Antibody Fv edits at a modelled interface with Planktothrix DnaJ

Target, the chaperone protein DnaJ from Planktothrix (possibly a single domain): MDEKYYKILDLKPGVSLEEVRQAYRHLALIWHPDRYPQDSPFQIEAEAKFKEISHAYETLKTHLSYPTSPAPPTFTTPQLPQFPLPHLPPLLQLSP

Starting Fv: VH: EVQLVQSGAEVKKPGASVKVSCKASGYTLTDGIIYWVRQAPGQGLEWIGEILVSLDLTNFNEKFKSRATLTVDTSTSTAYLELSSLRSEDTAVYYCARTKNKSYWGQGTLVTVSS VL: DIQMTQSPSSLSASVGDRVTITCKASQNIRGYLAWFQQKPGKAPKGLIYSASKLESGVPSRFSGSGSGTDFTLTISSLQPEDFATYYCQQMYTLLKTFGQGTKVEIK

Here is the predicted structure of the unmutated complex.
């Protein structure tokens, strides 16, 4: 379902492909497995999360890039600035 | 035998730019993260930024974000740091590094910024 | 930004001594901490990753411990080649902050 893929990228439906790309790039900086040592306890979580965000990105990119529907709405809304703080990884949701 | 070999020392005037190279050998620089650290004379280590090679994604210390550029040339397995609008405070040894389970560091490149 | 504070700033020790260096993070960084050794005029050398795991080729007299905000590097029996400056680095956030360093000098 398209809504779940937006949620995986911390977005709301209706944002542009460029906004989807920027959300993916931000999350990839955090979750890419190259960031974690092979025997790190965090490696398995990072691999799983990176697969999830990559799948969401590729699915939305395909949906928003093909002319099977009208061009995606252009939003000037502040939905994209709902990224997590750029210096804090999404793992902050794992608060004590 | 992973090695990172950096370009030689540079002397620059304030306002100029410098481009430091970091050539990887012992593996092909197509993935992983290369990050850059500097050390001013008598000072500690300061993280500048990093490049995630496979996706060409960069991330910077905010202090350097407006003046620093990180690139990788995969055909030569060489990473680059370019720092513009140099000031005397930018005088430092600049290191490239690759860190995962074992860290690999370049030998350092002294950049001196003086009138 | 996560601030990393090392203690002590410097210490004097003799060969054979047990040396303990601490590193305190201003926020919880779980186990995303590394330790490095640096000798004058040389590049840093990695010792410990993920708070407690030795890099390959690092002598077993080095050990790391801690999680959350408080971390320790221990040298169980100081050797002549261990006189150096030691740095911690957090890798929890995108801004990979170093501690200010701890200089270990010969007494």
């Amino acid at each position: 379902m398209d809504e779940k893929y937006y949620k995986i990228l911390d977005l709301k439906p209706g944002v542009s492909l460029e906004e989807v790309r920027q959300a993916y790039r931000h999350l990839a900086l955090i979750w890419h497995p190259d960031r974690y040592p092979q025997d790190s306890p965090f490696q398995i979580e990072a691999e799983a999360k990176f697969k999830e965000i990559s799948h969401a990105y590729e699915t939305l990119k395909t949906h928003l890039s093909y002319p099977t529907s009208p061009a995606p709405p252009t939003f000037t809304t502040p939905q994209l600035p709902q990224f997590p703080l750029p210096h804090l990884p999404p793992l902050l949701q794992l608060s004590p | 035998e992973v090695q990172l070999v950096q370009s030689g020392a540079e002397v620059k005037k304030p306002g100029a730019s410098v481009k430091v190279s970091c050539k990887a050998s012992g593996y092909t620089l197509t993935d992983g993260i290369i990050y850059w650290v500097r050390q001013a004379p008598g000072q500690g280590l300061e993280w500048i930024g990093e490049i995630l090679v496979s996706l060409d994604l960069t991330n910077f210390n905010e202090k350097f974000k407006s003046r620093a550029t990180l690139t990788v040339d995969t055909s030569t397995s060489t990473a680059y740091l370019e720092l513009s609008s140099l000031r005397s405070e930018d005088t430092a040894v600049y290191y490239c590094a690759r860190t995962k389970n074992k860290s690999y560091w370049g030998q350092g490149t002294l950049v001196t910024v003086s009138s | 930004d996560i601030q990393m504070t090392q203690s002590p700033s410097s210490l004097s020790a003799s060969v054979g001594d047990r040396v303990t260096i601490t590193c305190k993070a201003s926020q919880n960084i779980r186990g995303y901490l590394a330790w490095f050794q640096q000798k004058p005029g040389k590049a840093p050398k990695g010792l410990i990753y993920s708070a407690s795991k030795l890099e390959s080729g690092v002598p077993s007299r080095f050990s790391g411990s801690g999680s959350g905000t408080d971390f320790t590097l221990t040298i169980s029996s100081l050797q002549p080649e261990d006189f150096a400056t030691y740095y911690c680095q957090q890798m929890y956030t995108l801004l990979k902050t170093f501690g200010q360093g701890t200089k270990v000098e010969i007494k």

The site centred on target residues Tyr24 to Phe42, a stretch of helix and loop, with further contacts at Phe50 and around Pro89. Antibody residues are marked HC (heavy chain) or LC (light chain) and numbered sequentially along each chain; unmarked residues belong to the target. All structures and all effects of sequence changes were predicted by computation, not measured. Each round modified the incumbent, the best design so far, and was compared with it.

Round 1 applied HC V53I, HC K102H and LC K53R to the starting design, and predicted affinity was lower. LC Lys53, in CDR-L2, had formed a salt bridge with Asp39, whereas arginine only grazed Gln38 and Asp39 despite keeping the charge. Neither HC position touched the target steadily, but nearby HC Lys100 lost its packing on Tyr36 and Pro37. The edits were discarded.

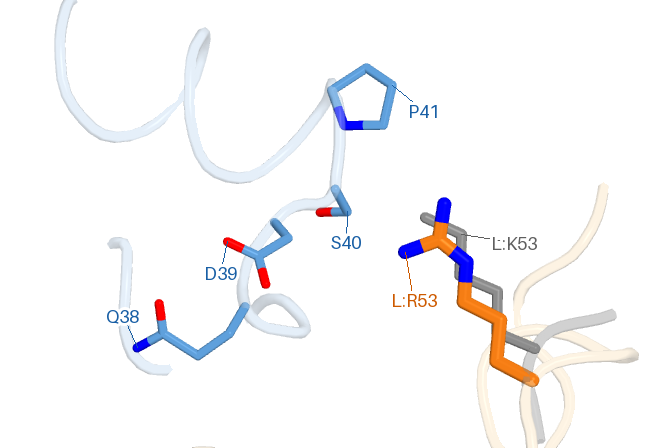
LC K53R near Gln38 and Asp39, with the old side chain in gray, the new one in orange and target residues in blue. Throughout, dashed lines are the polar contacts of just the one model drawn; a bond that most other predictions lack is treated as absent in the text.

In round 2, HC L57E and LC G31D gave much weaker predicted binding and were rejected. No reliable pose emerged. HC Leu57, in CDR-H2, had rested against Arg25, Ala28 and Leu29, and LC Gly31 had brushed Phe42, so both edits placed acids beside largely nonpolar surfaces, a plausible cost.

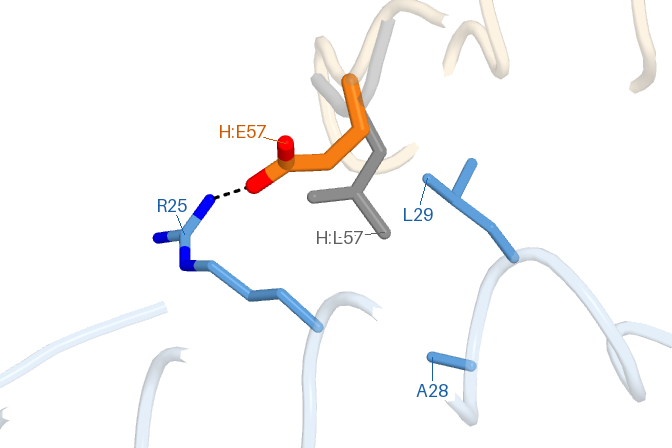
HC L57E beside Arg25, Ala28 and Leu29.

Round 3 combined HC G32N, HC K100I and LC Q27L; predicted affinity was lower and the incumbent stayed. HC Asn32 preserved the backbone hydrogen bond to Asp34, and LC position 27 remained out of steady contact. In CDR-H3, the long HC Lys100 side chain had lain against Tyr36 and Pro37, but the shorter, branched isoleucine made only marginal contact. The pose shifted, separating HC Leu55 from His32.

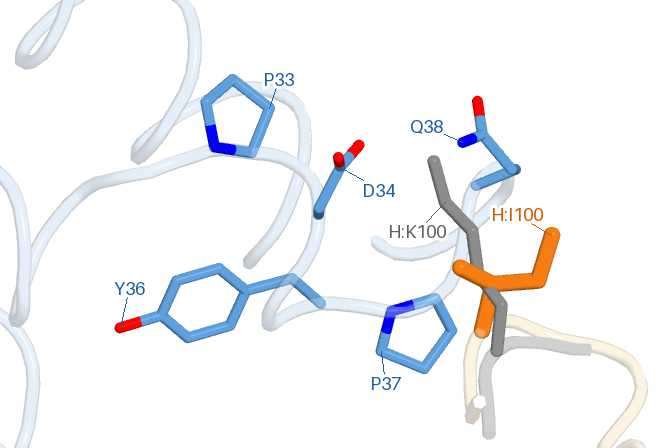
HC K100I with Asp34, Tyr36 and Pro37.

HC L52Y, HC N59E and HC N101G, in round 4, left predicted binding far weaker and were dropped. Each replaced a contact residue: HC Leu52 had packed against His32, HC Asn59 against Leu29, and HC Asn101 had hydrogen-bonded to the Gln38 backbone and Asp39. Without a dependable pose, the loss could not be assigned among them.

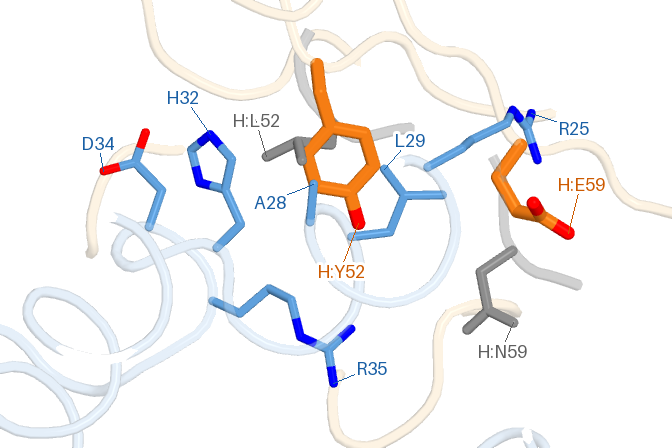
HC L52Y and HC N59E near Leu29, His32 and Arg35.

Round 5 introduced HC I33N, LC T93G and LC L94K, which lowered predicted affinity and were not kept. HC Ile33, in CDR-H1, had packed against Asp34 and Arg35, which asparagine scarcely reached. In a shifted pose, both new CDR-L3 residues made backbone hydrogen bonds to Arg35. These apparently did not compensate for the packing lost there and in CDR-H3, at Tyr36 and Pro37.

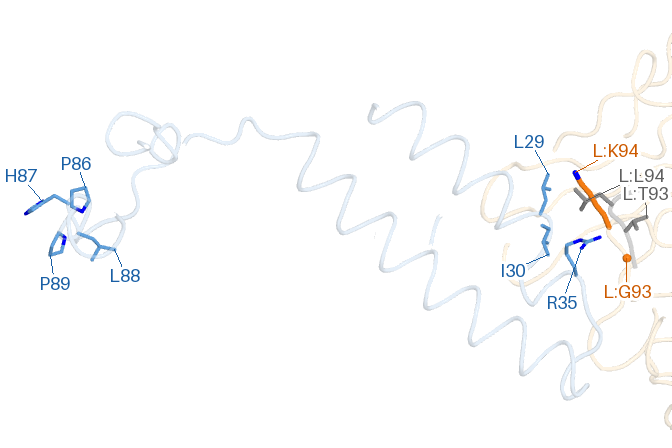
LC L94K and LC T93G with Leu29, Arg35, His87 and Pro89.

With LC Y32A and LC K96Y in round 6, predicted binding was stronger, and this design became the incumbent. LC Lys96, in CDR-L3, had held a positive charge close to Arg35, and tyrosine replaced that likely repulsion with a hydrogen bond. In CDR-L1, LC Ala32 gave up the former ring's packing on Tyr36 and Phe42. Relief near Arg35 was the simpler explanation, although the edits were not tested separately.

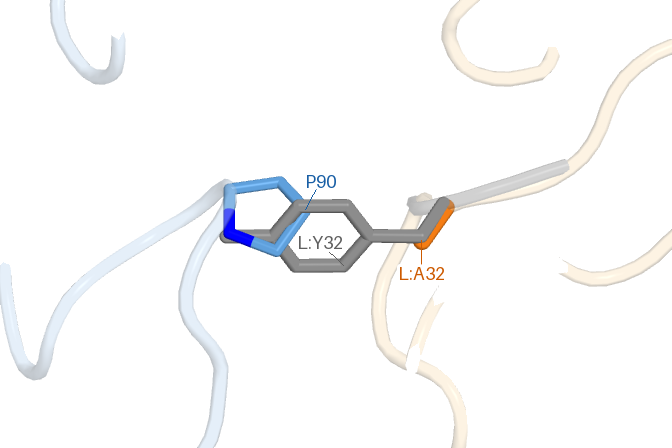
LC Y32A near Pro90, with the old binder laid onto the new pose.

Round 7 tested HC I34L, LC A32Y and LC Y96W. Predicted affinity fell sharply, and the incumbent was retained. LC Tyr32 regained contact with Tyr36, while HC position 34 stayed off the interface. LC Trp96 packed against Arg35 but, lacking the hydroxyl, did not hydrogen-bond to it. The pose moved, and HC Ser54 and HC Leu55 both lost His32.

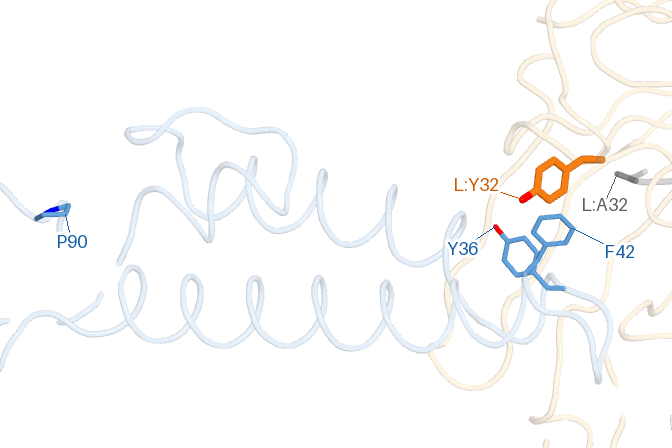
LC A32Y with Tyr36, Phe42 and Pro90.

Round 8 placed phenylalanine at three positions, through HC L52F, LC Y49F and LC L94F, and was rejected for much lower predicted affinity. No pose could be trusted. The edits removed the framework hydroxyl with which LC Tyr49 had bonded to Asp39 and enlarged the leucines beside His32 and Arg35. As in round 4, a ring at HC position 52 may have been too bulky.

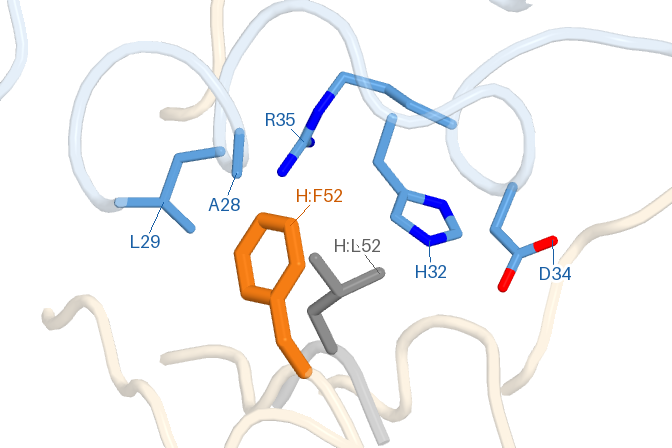
HC L52F near His32 and Arg35, with the variant laid onto the earlier design's pose.

In round 9, HC N101D, LC T93G and LC L94K weakened predicted binding greatly and were set aside. HC Asp101 lost the asparagine's hydrogen bonds to the Gln38 backbone and Asp39, consistent with exchanging an amide donor for a negative charge near an acid. LC Leu94 had by then been packing on Arg35, whereas lysine made no steady contact; nor did either residue at LC position 93.

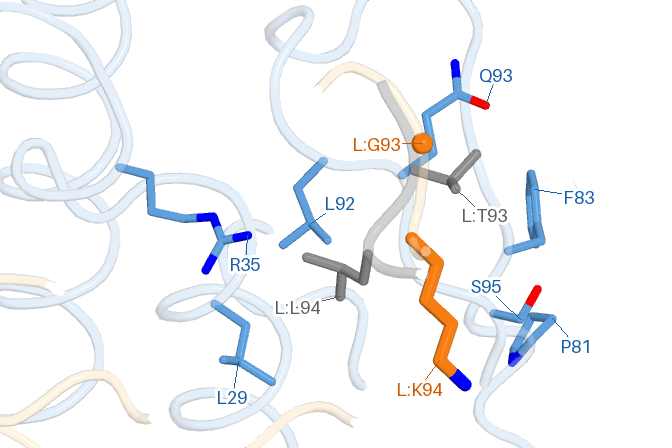
LC L94K and LC T93G with Leu29, Arg35 and Leu92.

Predicted affinity after round 10, comprising HC I33S, LC T93G and LC Y96I, was far lower, so the incumbent stood. The small HC Ser33 no longer reached Asp34 or Arg35, and LC Ile96 could not hydrogen-bond to Arg35, which it and LC Gly93 only skimmed. With that arginine less well held, the pose shifted and the hydrogen bonds to His32 and Asp39 from HC Ser54 and HC Asn101 disappeared.

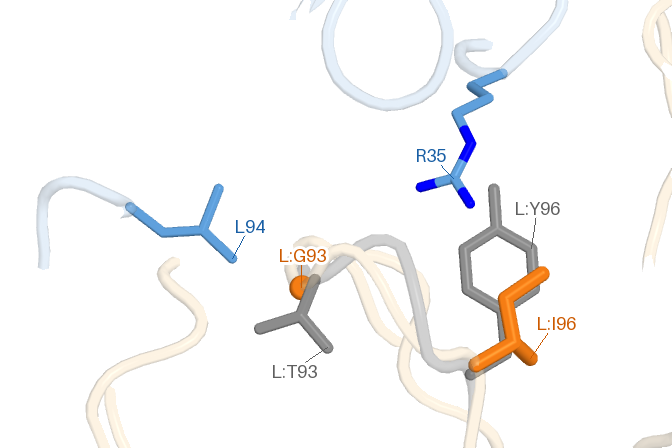
LC T93G and LC Y96I near Arg35 and Leu94, with the old binder laid onto the new pose.

Round 11 brought HC L52P, HC L55V and LC R30P, with far weaker predicted binding; none was kept. The two HC leucines had covered His32, HC Leu55 also reaching Phe50, and LC Arg30 had lain against Leu91. Shorter side chains and proline-constrained loops could both have contributed, but no credible pose was available to distinguish them.

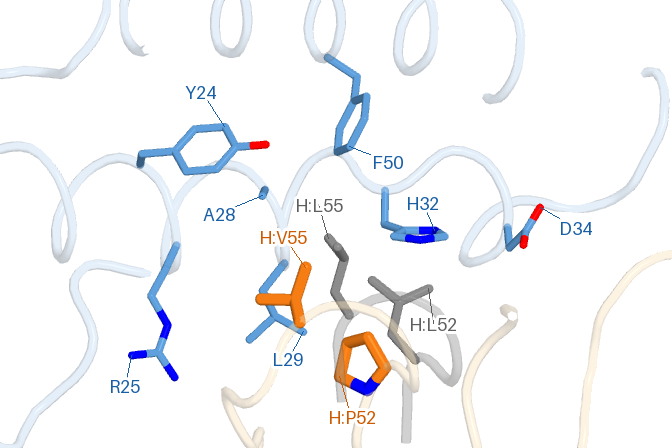
HC L55V and HC L52P with Tyr24, His32 and Phe50.

Round 12 combined HC D31S, HC V53I and LC M91Q. Predicted affinity was higher, and all three were carried forward. HC Asp31, in CDR-H1, had sat near the like-charged Asp34, and neutral serine probably eased that repulsion while hardly touching the target. HC Ile53 made no steady contact and LC Gln91 only brushed Leu91, so the contacts suggested little role for either.

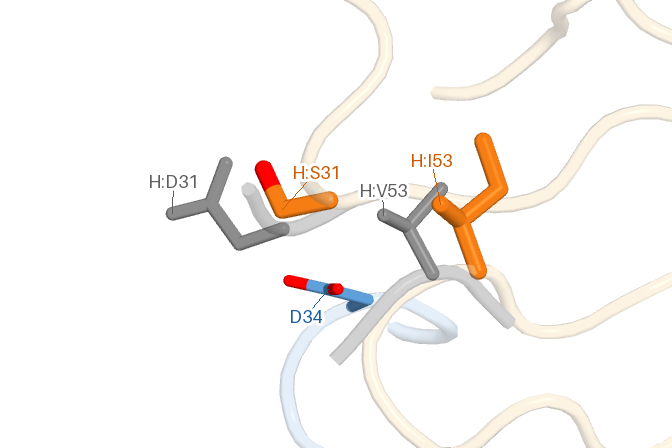
HC D31S and HC V53I with Asp34.

HC L57P, LC Y92W and LC T93I followed in round 13 and were discarded, predicted binding being much weaker. HC Pro57 still touched Arg25 and Leu29, and the new CDR-L3 residues packed on Pro86, Leu88 and Pro89, where their predecessors had made only light contact nearby. However, the pose changed: HC Ser54 lost His32, and HC Leu55 left His32 and Phe50 for Tyr24 and Arg25. Added peripheral packing seemed a poor exchange for those contacts.

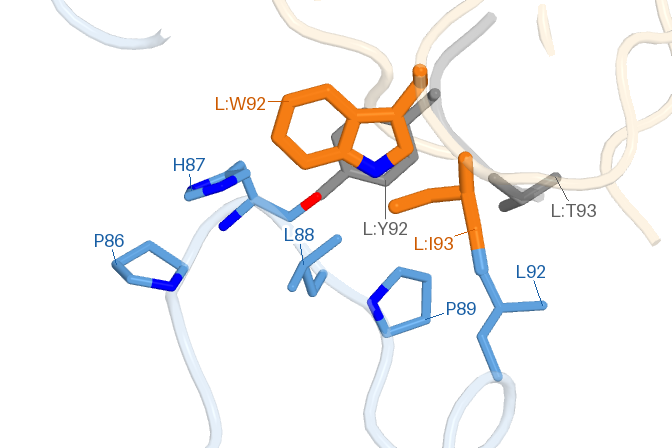
LC Y92W and LC T93I along Pro86 to Pro89, with the old binder laid onto the new pose.

For round 14, the edits were HC I33L, LC A32L and LC K53N, and stronger predicted binding made this the new incumbent. HC Leu33 maintained the packing on Arg35. LC Ala32 had touched Leu92, whereas leucine reached Tyr36 and Phe42, a plausible nonpolar gain. LC Asn53 gave up the salt bridge to Asp39, and the hydrogen bonds from HC Asn101 and LC Tyr49 to that residue also vanished, suggesting that Asp39 was dispensable.

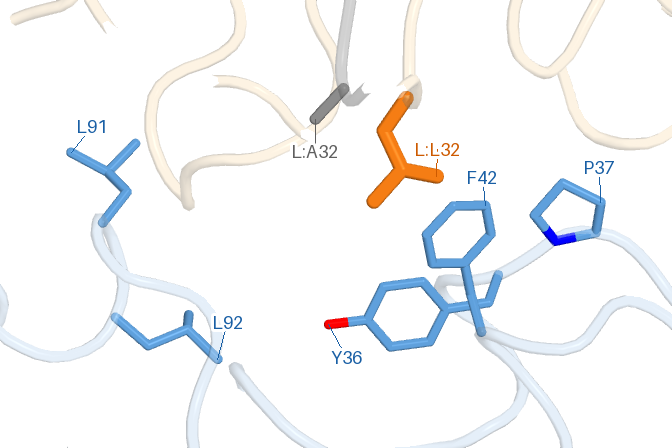
LC A32L with Tyr36, Phe42 and Leu92.

Round 15 made the edits HC L55V, LC L94F and LC Y96I, giving markedly lower predicted affinity and no change of incumbent. The shorter HC Val55 kept His32 but lost Phe50. LC Phe94 kept Ile30 but traded Leu29 for target Leu94, and LC Ile96 again forfeited the hydrogen bond to Arg35. The altered pose also drew HC Lys100 away from Tyr36 and Pro37.

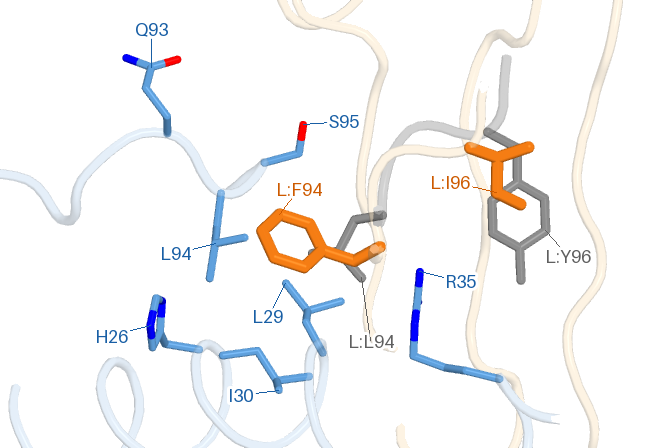
LC L94F and LC Y96I with Leu29, Ile30 and Arg35.

In round 16, LC L32Y, LC N53R and LC T93S yielded weaker predicted binding and were not adopted. LC Arg53 restored a salt bridge to Asp39, and hydrogen bonds to that residue returned, so additional polar contacts did not ensure improvement. LC Tyr32 held Phe42 but not Tyr36, possibly fitting less well than leucine. LC Ser93 lost only a glancing contact with Arg35.

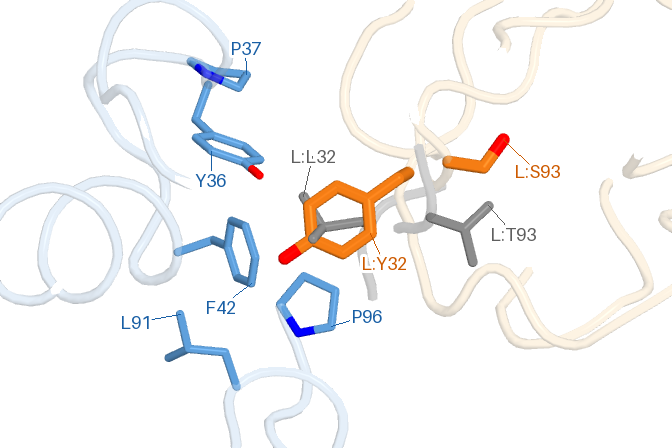
LC L32Y and LC T93S with Tyr36, Phe42 and Leu91.

Round 17 paired HC E50D with HC N101G; predicted affinity was lower and the pair was rejected. The shorter HC Asp50, in CDR-H2, still formed the salt bridge with Arg35. HC Gly101, however, lost the asparagine's packing on Pro37 and Gln38 and its bond to the Gln38 backbone, while HC Lys100 released Tyr36 and Pro37. The contacts therefore pointed more toward CDR-H3.

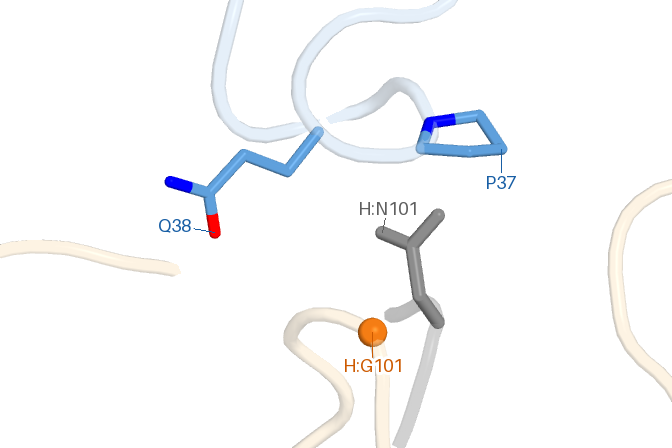
HC N101G beside Pro37 and Gln38.

With HC S54L, HC L57S and LC Y92E in round 18, predicted binding was much weaker, and the incumbent remained. HC Leu54 could not replace the serine's hydrogen bond to His32, HC Ser57 lost most of the packing on Arg25 and Leu29, and LC Glu92 abandoned Pro89 and Leu91. The shifted pose also broke the contacts of HC Leu55 with Phe50 and LC Tyr96 with Arg35.

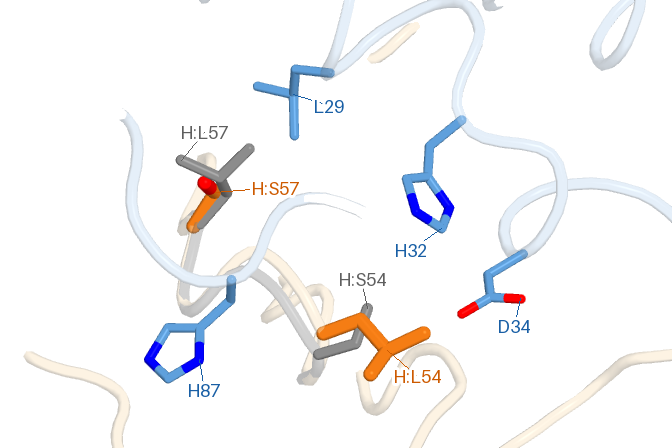
HC L57S and HC S54L near Leu29, His32 and Asp34, with the old binder laid onto the new pose.

The best design overall was that of round 14, with a confidently modelled interface and far higher predicted affinity than the start. Its net edits were HC D31S, I33L and V53I, and LC Y32L, K53N, M91Q and K96Y.

Final Fv: VH: EVQLVQSGAEVKKPGASVKVSCKASGYTLTSGLIYWVRQAPGQGLEWIGEILISLDLTNFNEKFKSRATLTVDTSTSTAYLELSSLRSEDTAVYYCARTKNKSYWGQGTLVTVSS VL: DIQMTQSPSSLSASVGDRVTITCKASQNIRGLLAWFQQKPGKAPKGLIYSASNLESGVPSRFSGSGSGTDFTLTISSLQPEDFATYYCQQQYTLLYTFGQGTKVEIK

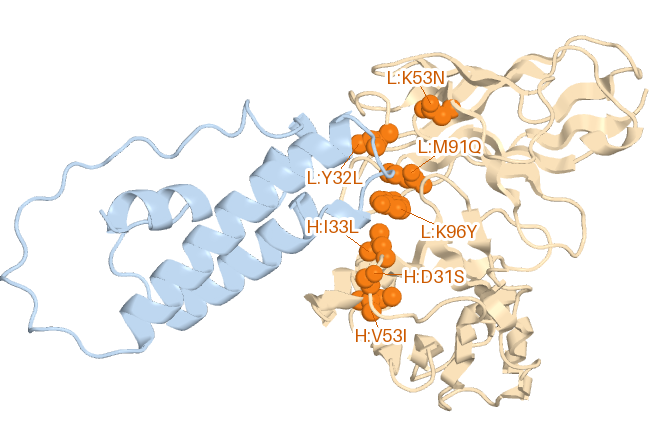
The final complex, with the target in pale blue, the binder in pale orange and side chains that differ from the start as orange spheres.

Because edits came in groups, preferences at single positions remained inferences. The predictions favored surrounding Arg35 with an acid at HC 50, leucine or isoleucine at HC 33 and a hydrogen-bonding tyrosine at LC 96. Around His32, Phe50 and Leu29, they favored leucines at HC 52, 55 and 57, with serine at HC 54 bonding to His32. The Tyr36 to Gln38 loop was best matched by HC Lys100 and HC Asn101, with LC Leu32 against Tyr36 and Phe42. LC Leu94 suited Leu29 and Ile30, and LC Tyr92 suited Pro89 and Leu91.

The predictions argued against like charges beside Asp34 or Arg35, rings at HC 52, small polar residues at HC 33, and shortened or charged replacements for the CDR-H2 leucines. Extra bonds to Asp39 and extra packing around Pro86 to Pro89 did not make up for losses at the centre of the site.